# A two-helix minibinder against phasin

The binder covers a long, largely hydrophobic surface of phasin from Hyphomicrobiales, made of helices and adjoining loops. All structures and binding effects described here come from computer prediction, not laboratory measurement.

Target sequence: MSQSNFPHYEIPAEFRQFAEQGVEQARKAFTGFLDAANKAVDTFAAPNSFNAGAGDMTRRTLAYAEHNVTAALDLAQKLVKAKDVSEAMKHQADYLQSQVVSLQSQVKDFTAAVQKAGEEVTQTATKAAAPTKNGTKAG

Starting binder, 78 residues: MRRRLSREAREFFRLLHRLLELVFRDVRRTAEDAFEVIDRLLKDGGRDPSEFERAFDRAMDEAEKSYREMERILRALE

Folding the sequences together gives this model.
């Protein structure tokens, strides 16, 4: 009902074409950056290395960044195609809702990974804590 | 020969401009956060971050160009 009462705007094809190309260029640029970032992490923090835990947490952060950038650019593409205020605001609202859900999921995932890493460090330290060092003579 | 847009159409394009600005701001912030993490990791590890830094600069330049083109067109429609 409310849609029939809003004006329909004629969006110039030139604007839509430029905007769609711009979104794709930004997507390719950031995908390339994130790919370079992942390769840097793989080189520095290979699995089974001393830095493997820091590497895993970094890769998770990059995956969150990739998801968030992709969602934002998907919104930009939808906004470019929007024909009126109602459609644009619906896309914005859907994005904000999905962003809250994604953030909650990312926080849950990151927290679980930190807890798991902490448990593994504690378990390893407990097994390795047998050495006699300066702090143990009194007790 | 350009037709004058109605007030409602100008308000719509101002909204699109503001929403797109917020989107590209979010993309910039996210990319900058990721950059800082990796740049720190490489430097702390004694690795030369120059190639990574150039990749970031290129991505930021491309995104900024894309946004400025969209902004220019939206302003011409207002």
């Amino acid at each position: 009902m409310s849609q029939s009462n809003f004006p329909h705007y004629e969006i110039p094809a030139e604007f839509r074409q430029f905007a769609e190309q711009g979104v794709e260029q930004a997507r390719k640029a950031f995908t390339g950056f994130l790919d370079a970032a992942n390769k840097a992490v793989d080189t520095f923090a290979a699995p089974n290395s001393f830095n493997a835990g820091a590497g895993d947490m970094t890769r998770r952060t990059l995956a969150y960044a990739e998801h968030n950038v992709t969602a934002a650019l998907d919104l930009a593409q939808k906004l470019v195609k929007a024909k009126d205020v109602s459609e644009a605001m619906k896309h914005q609202a859907d994005y904000l809702q999905s962003q809250v859900v994604s953030l909650q999921s990312q926080v849950k995932d990151f927290t679980a990974a930190v807890q798991k890493a902490g448990e593994e460090v504690t378990q390893t330290a407990t097994k390795a804590a047998a050495p006699t060092k300066n702090g143990t003579k009194a007790g | 020969m350009r037709r004058r847009l109605s007030r409602e159409a100008r308000e719509f394009f101002r909204l699109l401009h503001r929403l797109l600005e917020l989107v590209f701001r979010d993309v910039r912030r996210t990319a900058e956060d990721a950059f800082e993490v990796i740049d720190r990791l490489l430097k702390d590890g004694g690795r030369d971050p120059s190639e990574f830094e150039r990749a970031f600069d290129r991505a930021m330049d491309e995104a900024e160009k894309s946004y400025r083109e969209m902004e220019r067109i939206l302003r011409a429609l207002e």

Each variant is made from, and compared with, the best design so far, called the parent. Residues are the binder's unless identified as the target's.

## Near the ends of the helices

Suppose E8→L and A55→G were present. Would the design be a poorer predicted binder?

Result: Yes, a poorer one, so the parent stays. In helix 1, E8 makes a backbone hydrogen bond to target Y9, which leucine only grazes. In helix 2, glycine gives up alanine's faint contact with target F33 and A36 and may loosen the helix. Either swap could be responsible.

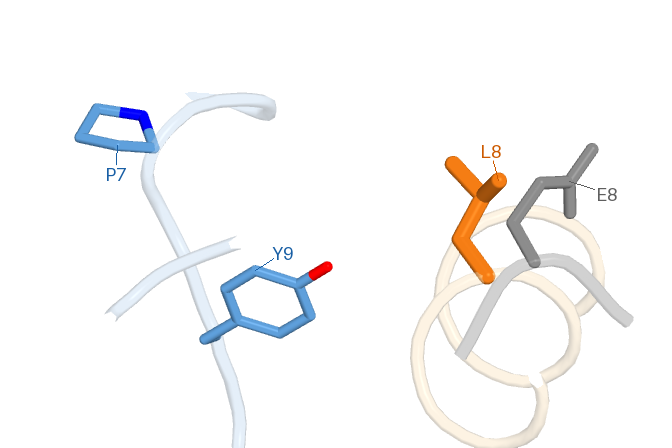
E8→L beside target P7 and Y9, with the old side chain gray, the new one orange and target residues blue. Only one of the repeated predictions is pictured each time, with dashes for its possible hydrogen bonds; some don't hold up in repeat predictions, and the text doesn't count them.

Do V23→I, L41→M and R47→E leave predicted affinity unchanged?

Result: No, it increases, and this variant becomes the parent. Midway along helix 1, I23 keeps target A72 and L75 and adds target A76. M41 keeps target F44 and reaches target V41 and T58, while loop residue 47 lets go of that phenylalanine. Fuller hydrophobic packing plausibly helps, though no swap is isolated.

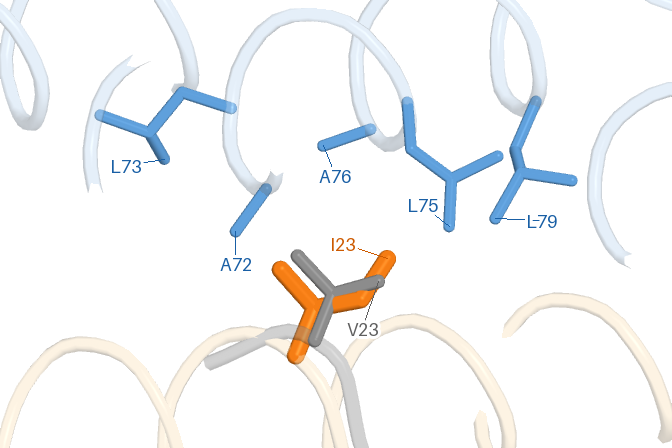
V23→I among target A72, L75, A76 and L79.

If L16→N and F52→L were adopted, would they be worth keeping for binding?

Result: No, predicted binding declines sharply. L16 in helix 1 nestles against target F15, L79 and V80, whereas asparagine only brushes target L79. Position 52 in helix 2 loses target A37. The binder shifts, and L15 leaves target V85 and M89. A polar amide probably suits the greasy patch poorly, though losing the aromatic ring may also matter.

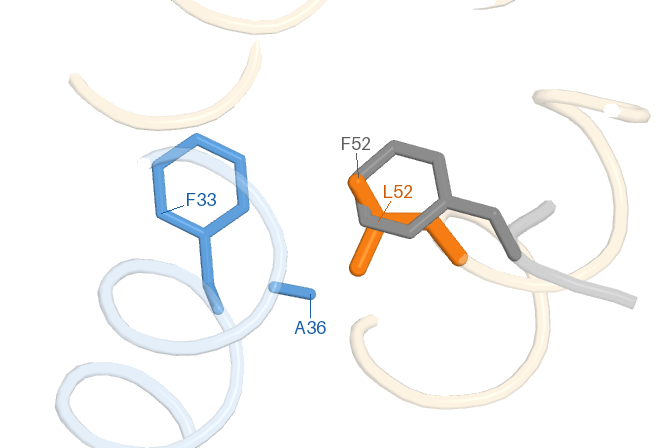
F52→L near target F33 and A36, with the old binder overlaid on the new pose.

## Along the helical faces

Is predicted binding impaired by L16→E and I38→L?

Result: Yes, it is impaired. E16 retains target L79 and hydrogen-bonds to the backbone of target V80, but loses target F15. Late in helix 1, L38 meets target A37 instead of target V41 and L62. Charge in a hydrophobic patch, or leucine's different branching, may outweigh new hydrogen bonds from S6 to target E10.

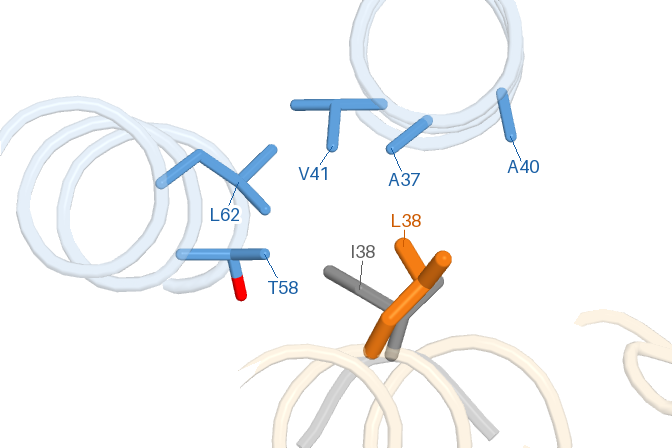
I38→L among target A37, V41 and L62.

How do I38→V and S66→A alter the modelled interaction?

Result: It is enhanced, and both swaps join the parent. Valine, branched near the backbone like isoleucine, keeps target V41 and L62. In helix 2, A66 adds target G22 to the contact with target Q25, and E62 gains a backbone hydrogen bond to that glutamine. Small, helix-favoring alanine may allow a closer fit, but the swaps' effects cannot be separated.

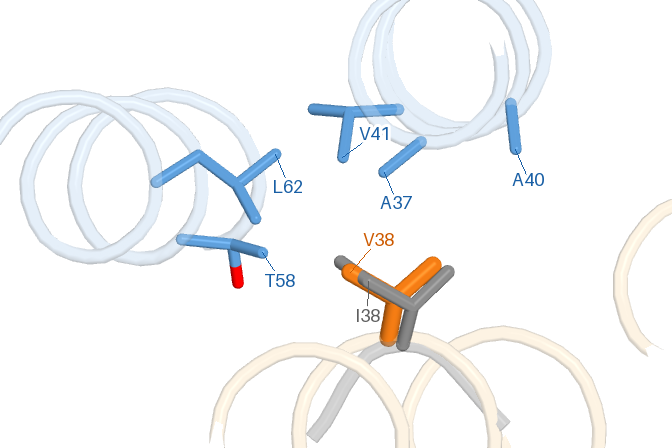
I38→V beside target V41, T58 and L62.

Suppose A59→D and A66→N were present. Would predicted binding be poorer?

Result: Yes, poorer. D59 still lies against target A29, placing charge beside a methyl group. N66 reaches target F18 and Q21 and hydrogen-bonds to target Q25, yet helix 1 loses contacts with target F30, F33 and V41. Larger polar groups may disturb the close fit between helices.

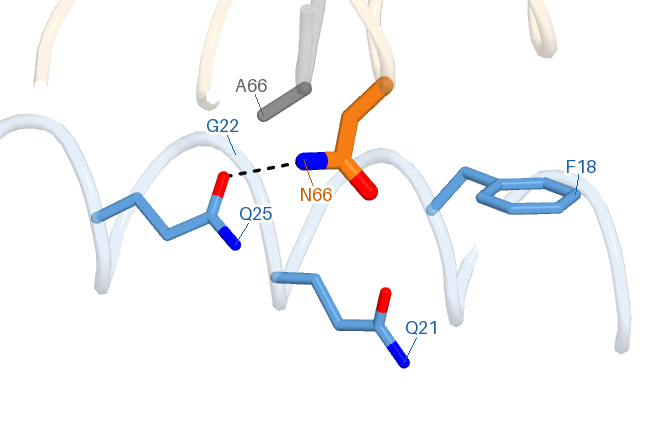
A66→N near target F18, Q21, G22 and Q25, with the old binder overlaid on the new pose.

Do I23→A, V37→A and R58→E leave predicted affinity intact?

Result: Yes, roughly intact, and the parent stays. A23 only skims target A72, L75 and A76, position 37 trades target T58 for target T61, and position 58 has no lasting contact either way. New packing by L19 and L20 may offset the loss.

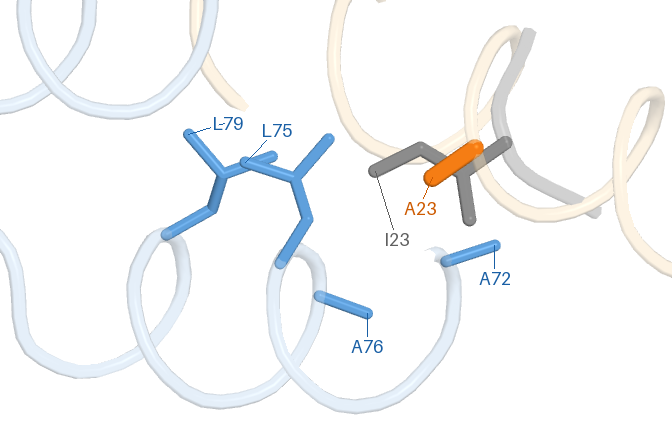
I23→A facing target A72, L75, A76 and L79.

## The target's N-terminal loop and neighboring helices

If L5→R, F13→Y and F56→Y were adopted, would they be worth keeping?

Result: Not especially; predicted binding barely changes. Y13 hydrogen-bonds to the backbone of target Y9 and E10 but gives up phenylalanine's packing with target P12 and F15, apparently an even trade. Position 56 stays on target F33, and loop position 5 remains unengaged.

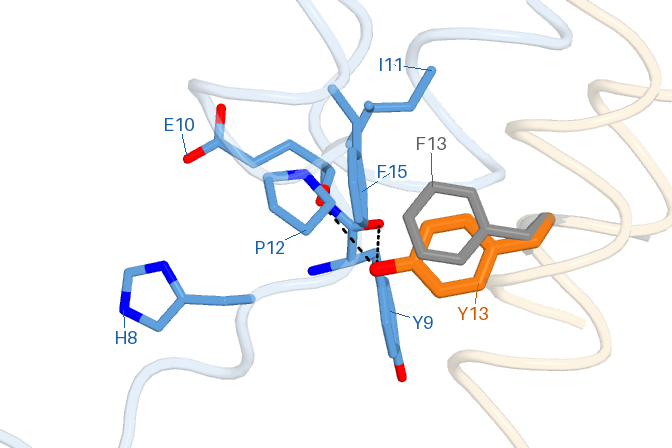
F13→Y beside target Y9, E10, I11, P12 and F15.

Is predicted binding impaired by F56→Y and E62→K?

Result: No, it is preserved. Either ring at 56 rests on target F33. K62 loses glutamate's hydrogen bonds to target Q25 and hardly reaches target A29, suggesting those bonds are dispensable.

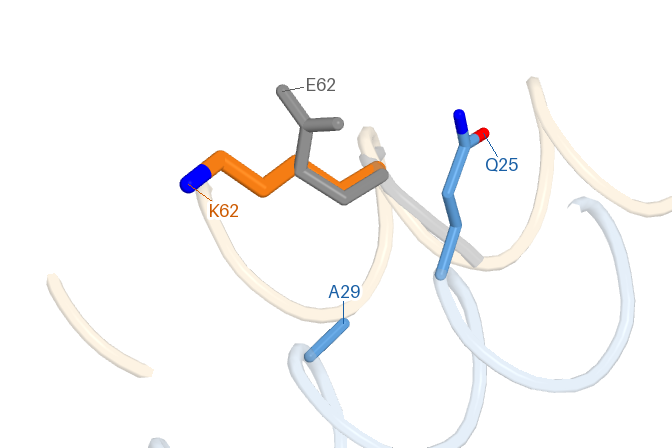
E62→K near target Q25 and A29.

How do L19→R, E62→K and M70→I alter the modelled interaction?

Result: They leave it essentially unaltered. R19 replaces packing against target L79 and Q92 with a hydrogen bond to the latter, which may compensate. K62 moves from target Q25 to target A29, and I70 keeps target A19 and G22 but loses target V23.

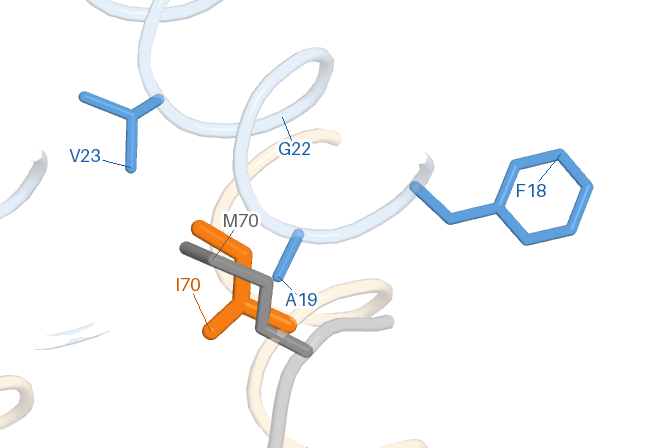
M70→I facing target F18, A19, G22 and V23.

Suppose A31→I and F56→Y were present. Would the design be a poorer predicted binder?

Result: No, about as good as before. I31 keeps target F30 and F33 and adds target L34 and V69, while Y56 stays on target F33. F13 and L16 both lose target F15, perhaps cancelling the gain.

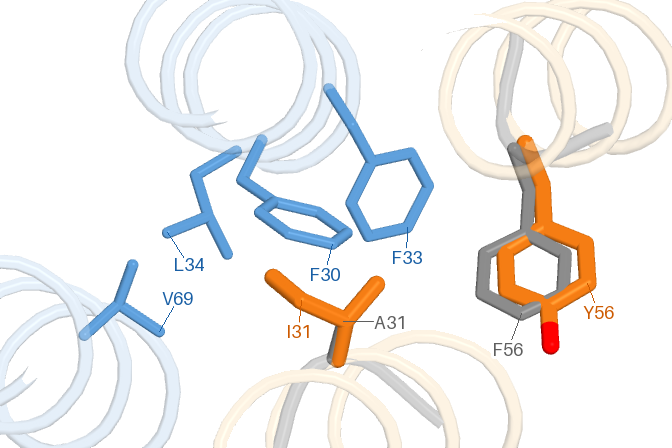
A31→I and F56→Y around target F30, F33, L34 and V69.

Do F13→Y and E69→M leave predicted affinity intact?

Result: Yes, it is about the same. Y13 keeps target I11 and again exchanges target P12 and F15 for hydrogen bonding, here to the backbone of target E10. M69 drops glutamate's contact with target F18, which seems to matter little.

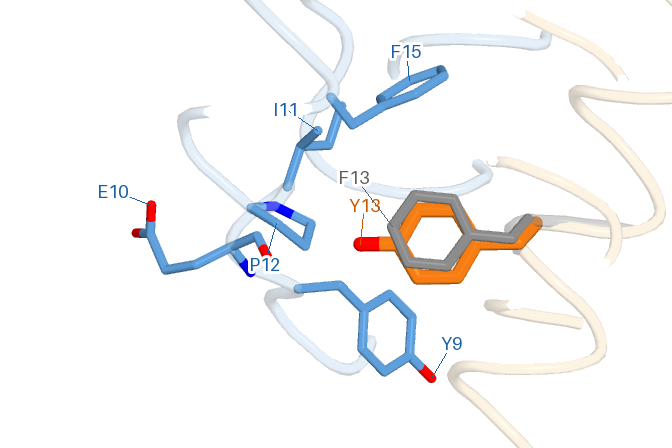
F13→Y alongside target E10, I11, P12 and F15.

## The rim and core of the interface

If M41→L and E69→M were adopted, would they be worth keeping?

Result: Not especially; predicted binding hardly moves. L41 touches target V41, F44 and T58 as methionine does, and position 69 keeps target F18 this time. Either hydrophobic side chain appears to serve at 41.

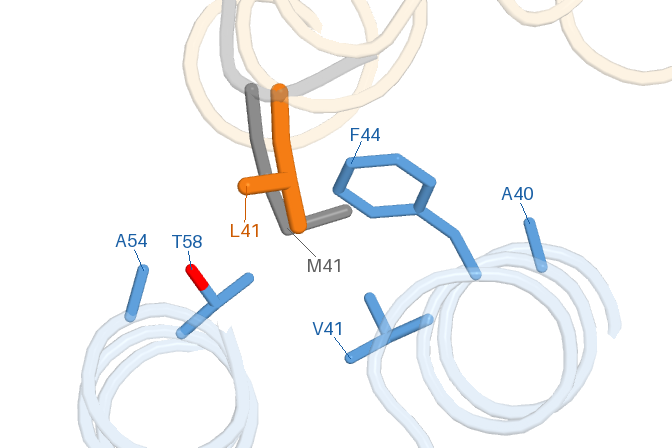
M41→L among target V41, F44 and T58.

Is predicted binding impaired by F56→Y, E62→K and E69→I?

Result: No, it holds. Y56 retains target F33, K62 trades hydrogen bonds to target Q25 for contact with target A29, and I69 leaves target F18. Neither glutamate seems essential.

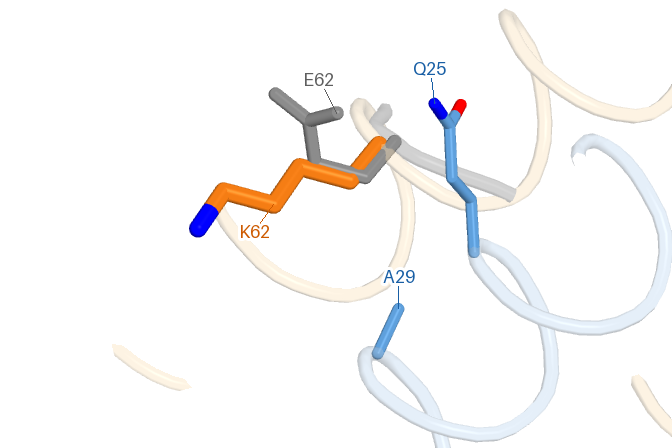
E62→K alongside target Q25 and A29.

How do L19→H, L42→Y and E62→Y alter the modelled interaction?

Result: It is diminished. H19 keeps target Q92 but loses target L79, while nearby F12 and L15 lose target A82 and V85, respectively. Y42 adds target F44, and Y62 adds target A29 but retains only the backbone hydrogen bond to target Q25. The tolerated R19 also loses target L79, so that loss alone does not explain the decline.

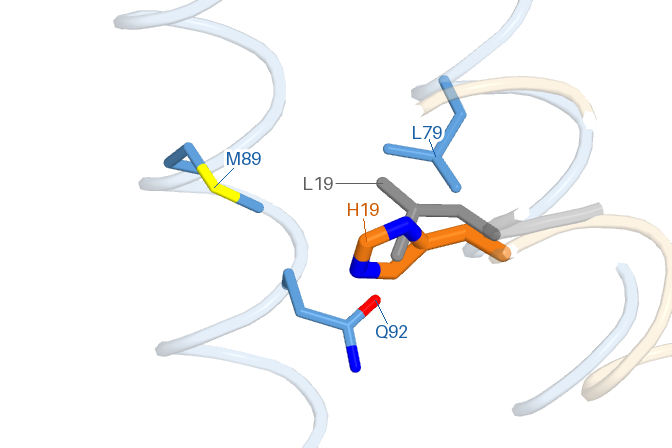
L19→H near target L79, M89 and Q92.

Suppose S6→G and V37→S were present. Would predicted binding be poorer?

Result: No, much as before. Loop position 6 loses a glancing contact with target H8, and S37 only brushes target T58 and T61, where valine sits against the former. Both positions appear peripheral.

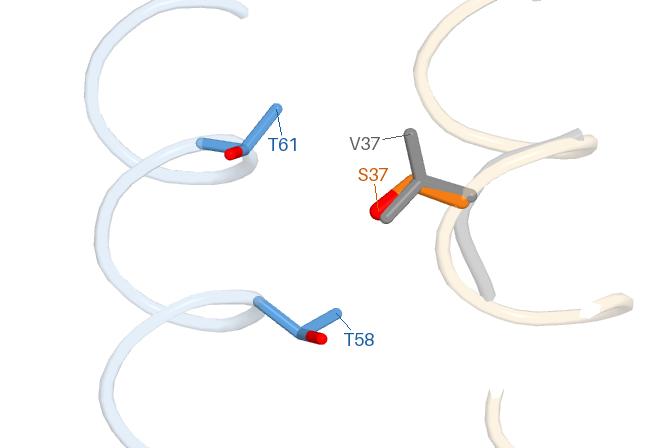
V37→S beside target T58 and T61.

Do V27→A, F56→Y and E69→I leave predicted affinity intact?

Result: Yes, essentially intact, and the parent stays. A27 keeps target F30 but loses target V69 and L73. Y56 holds target F33, and I69 loosens the contact with target F18. Fresh contacts from L20, A59 and A66 may compensate.

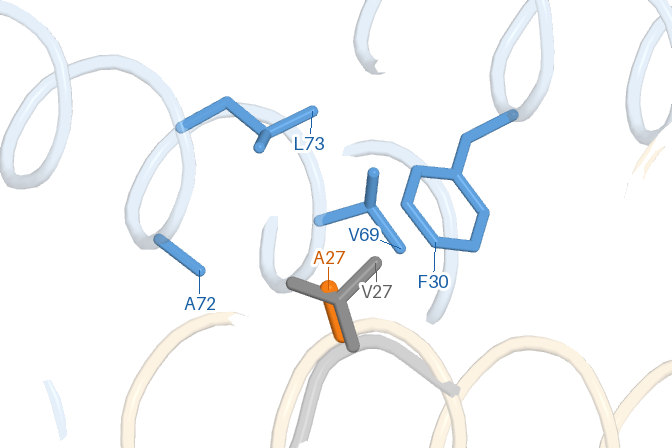
V27→A among target F30, V69, A72 and L73.

## The whole interface

The best design carries V23→I, I38→V, L41→M, R47→E and S66→A, and is predicted to bind far better than the start.

Final binder: MRRRLSREAREFFRLLHRLLELIFRDVRRTAEDAFEVVDRMLKDGGEDPSEFERAFDRAMDEAEKAYREMERILRALE

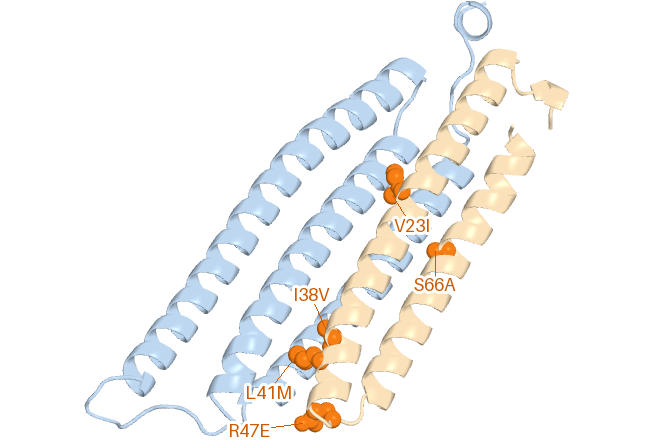
The final complex, with the target pale blue, the binder pale orange and side chains changed from the start as orange spheres.

The predictions favor a continuous hydrophobic face. On helix 1, F12, L15, L16 and L20 cover the target's stretch from A76 to M89, while V38 and M41 meet around target V41. On helix 2, aromatic rings at 52 and 56 cover target F33, and alanines at 59 and 66 fit close to target A29 and G22.

They favor leucine at 16, valine or isoleucine at 38, and methionine or leucine at 41. They tolerate tyrosine at 13 and 56, smaller residues at 23, 27 and 37, and lysine at 62, without clear gain.

They disfavor variants with polar residues at 16 or larger polar ones at 59 and 66, even when new hydrogen bonds form, and variants that pull L15 off target V85. The combinations of L8 with G55 and of H19 with Y42 and Y62 also fare worse. Because every variant combines swaps, these preferences for individual positions remain inferences.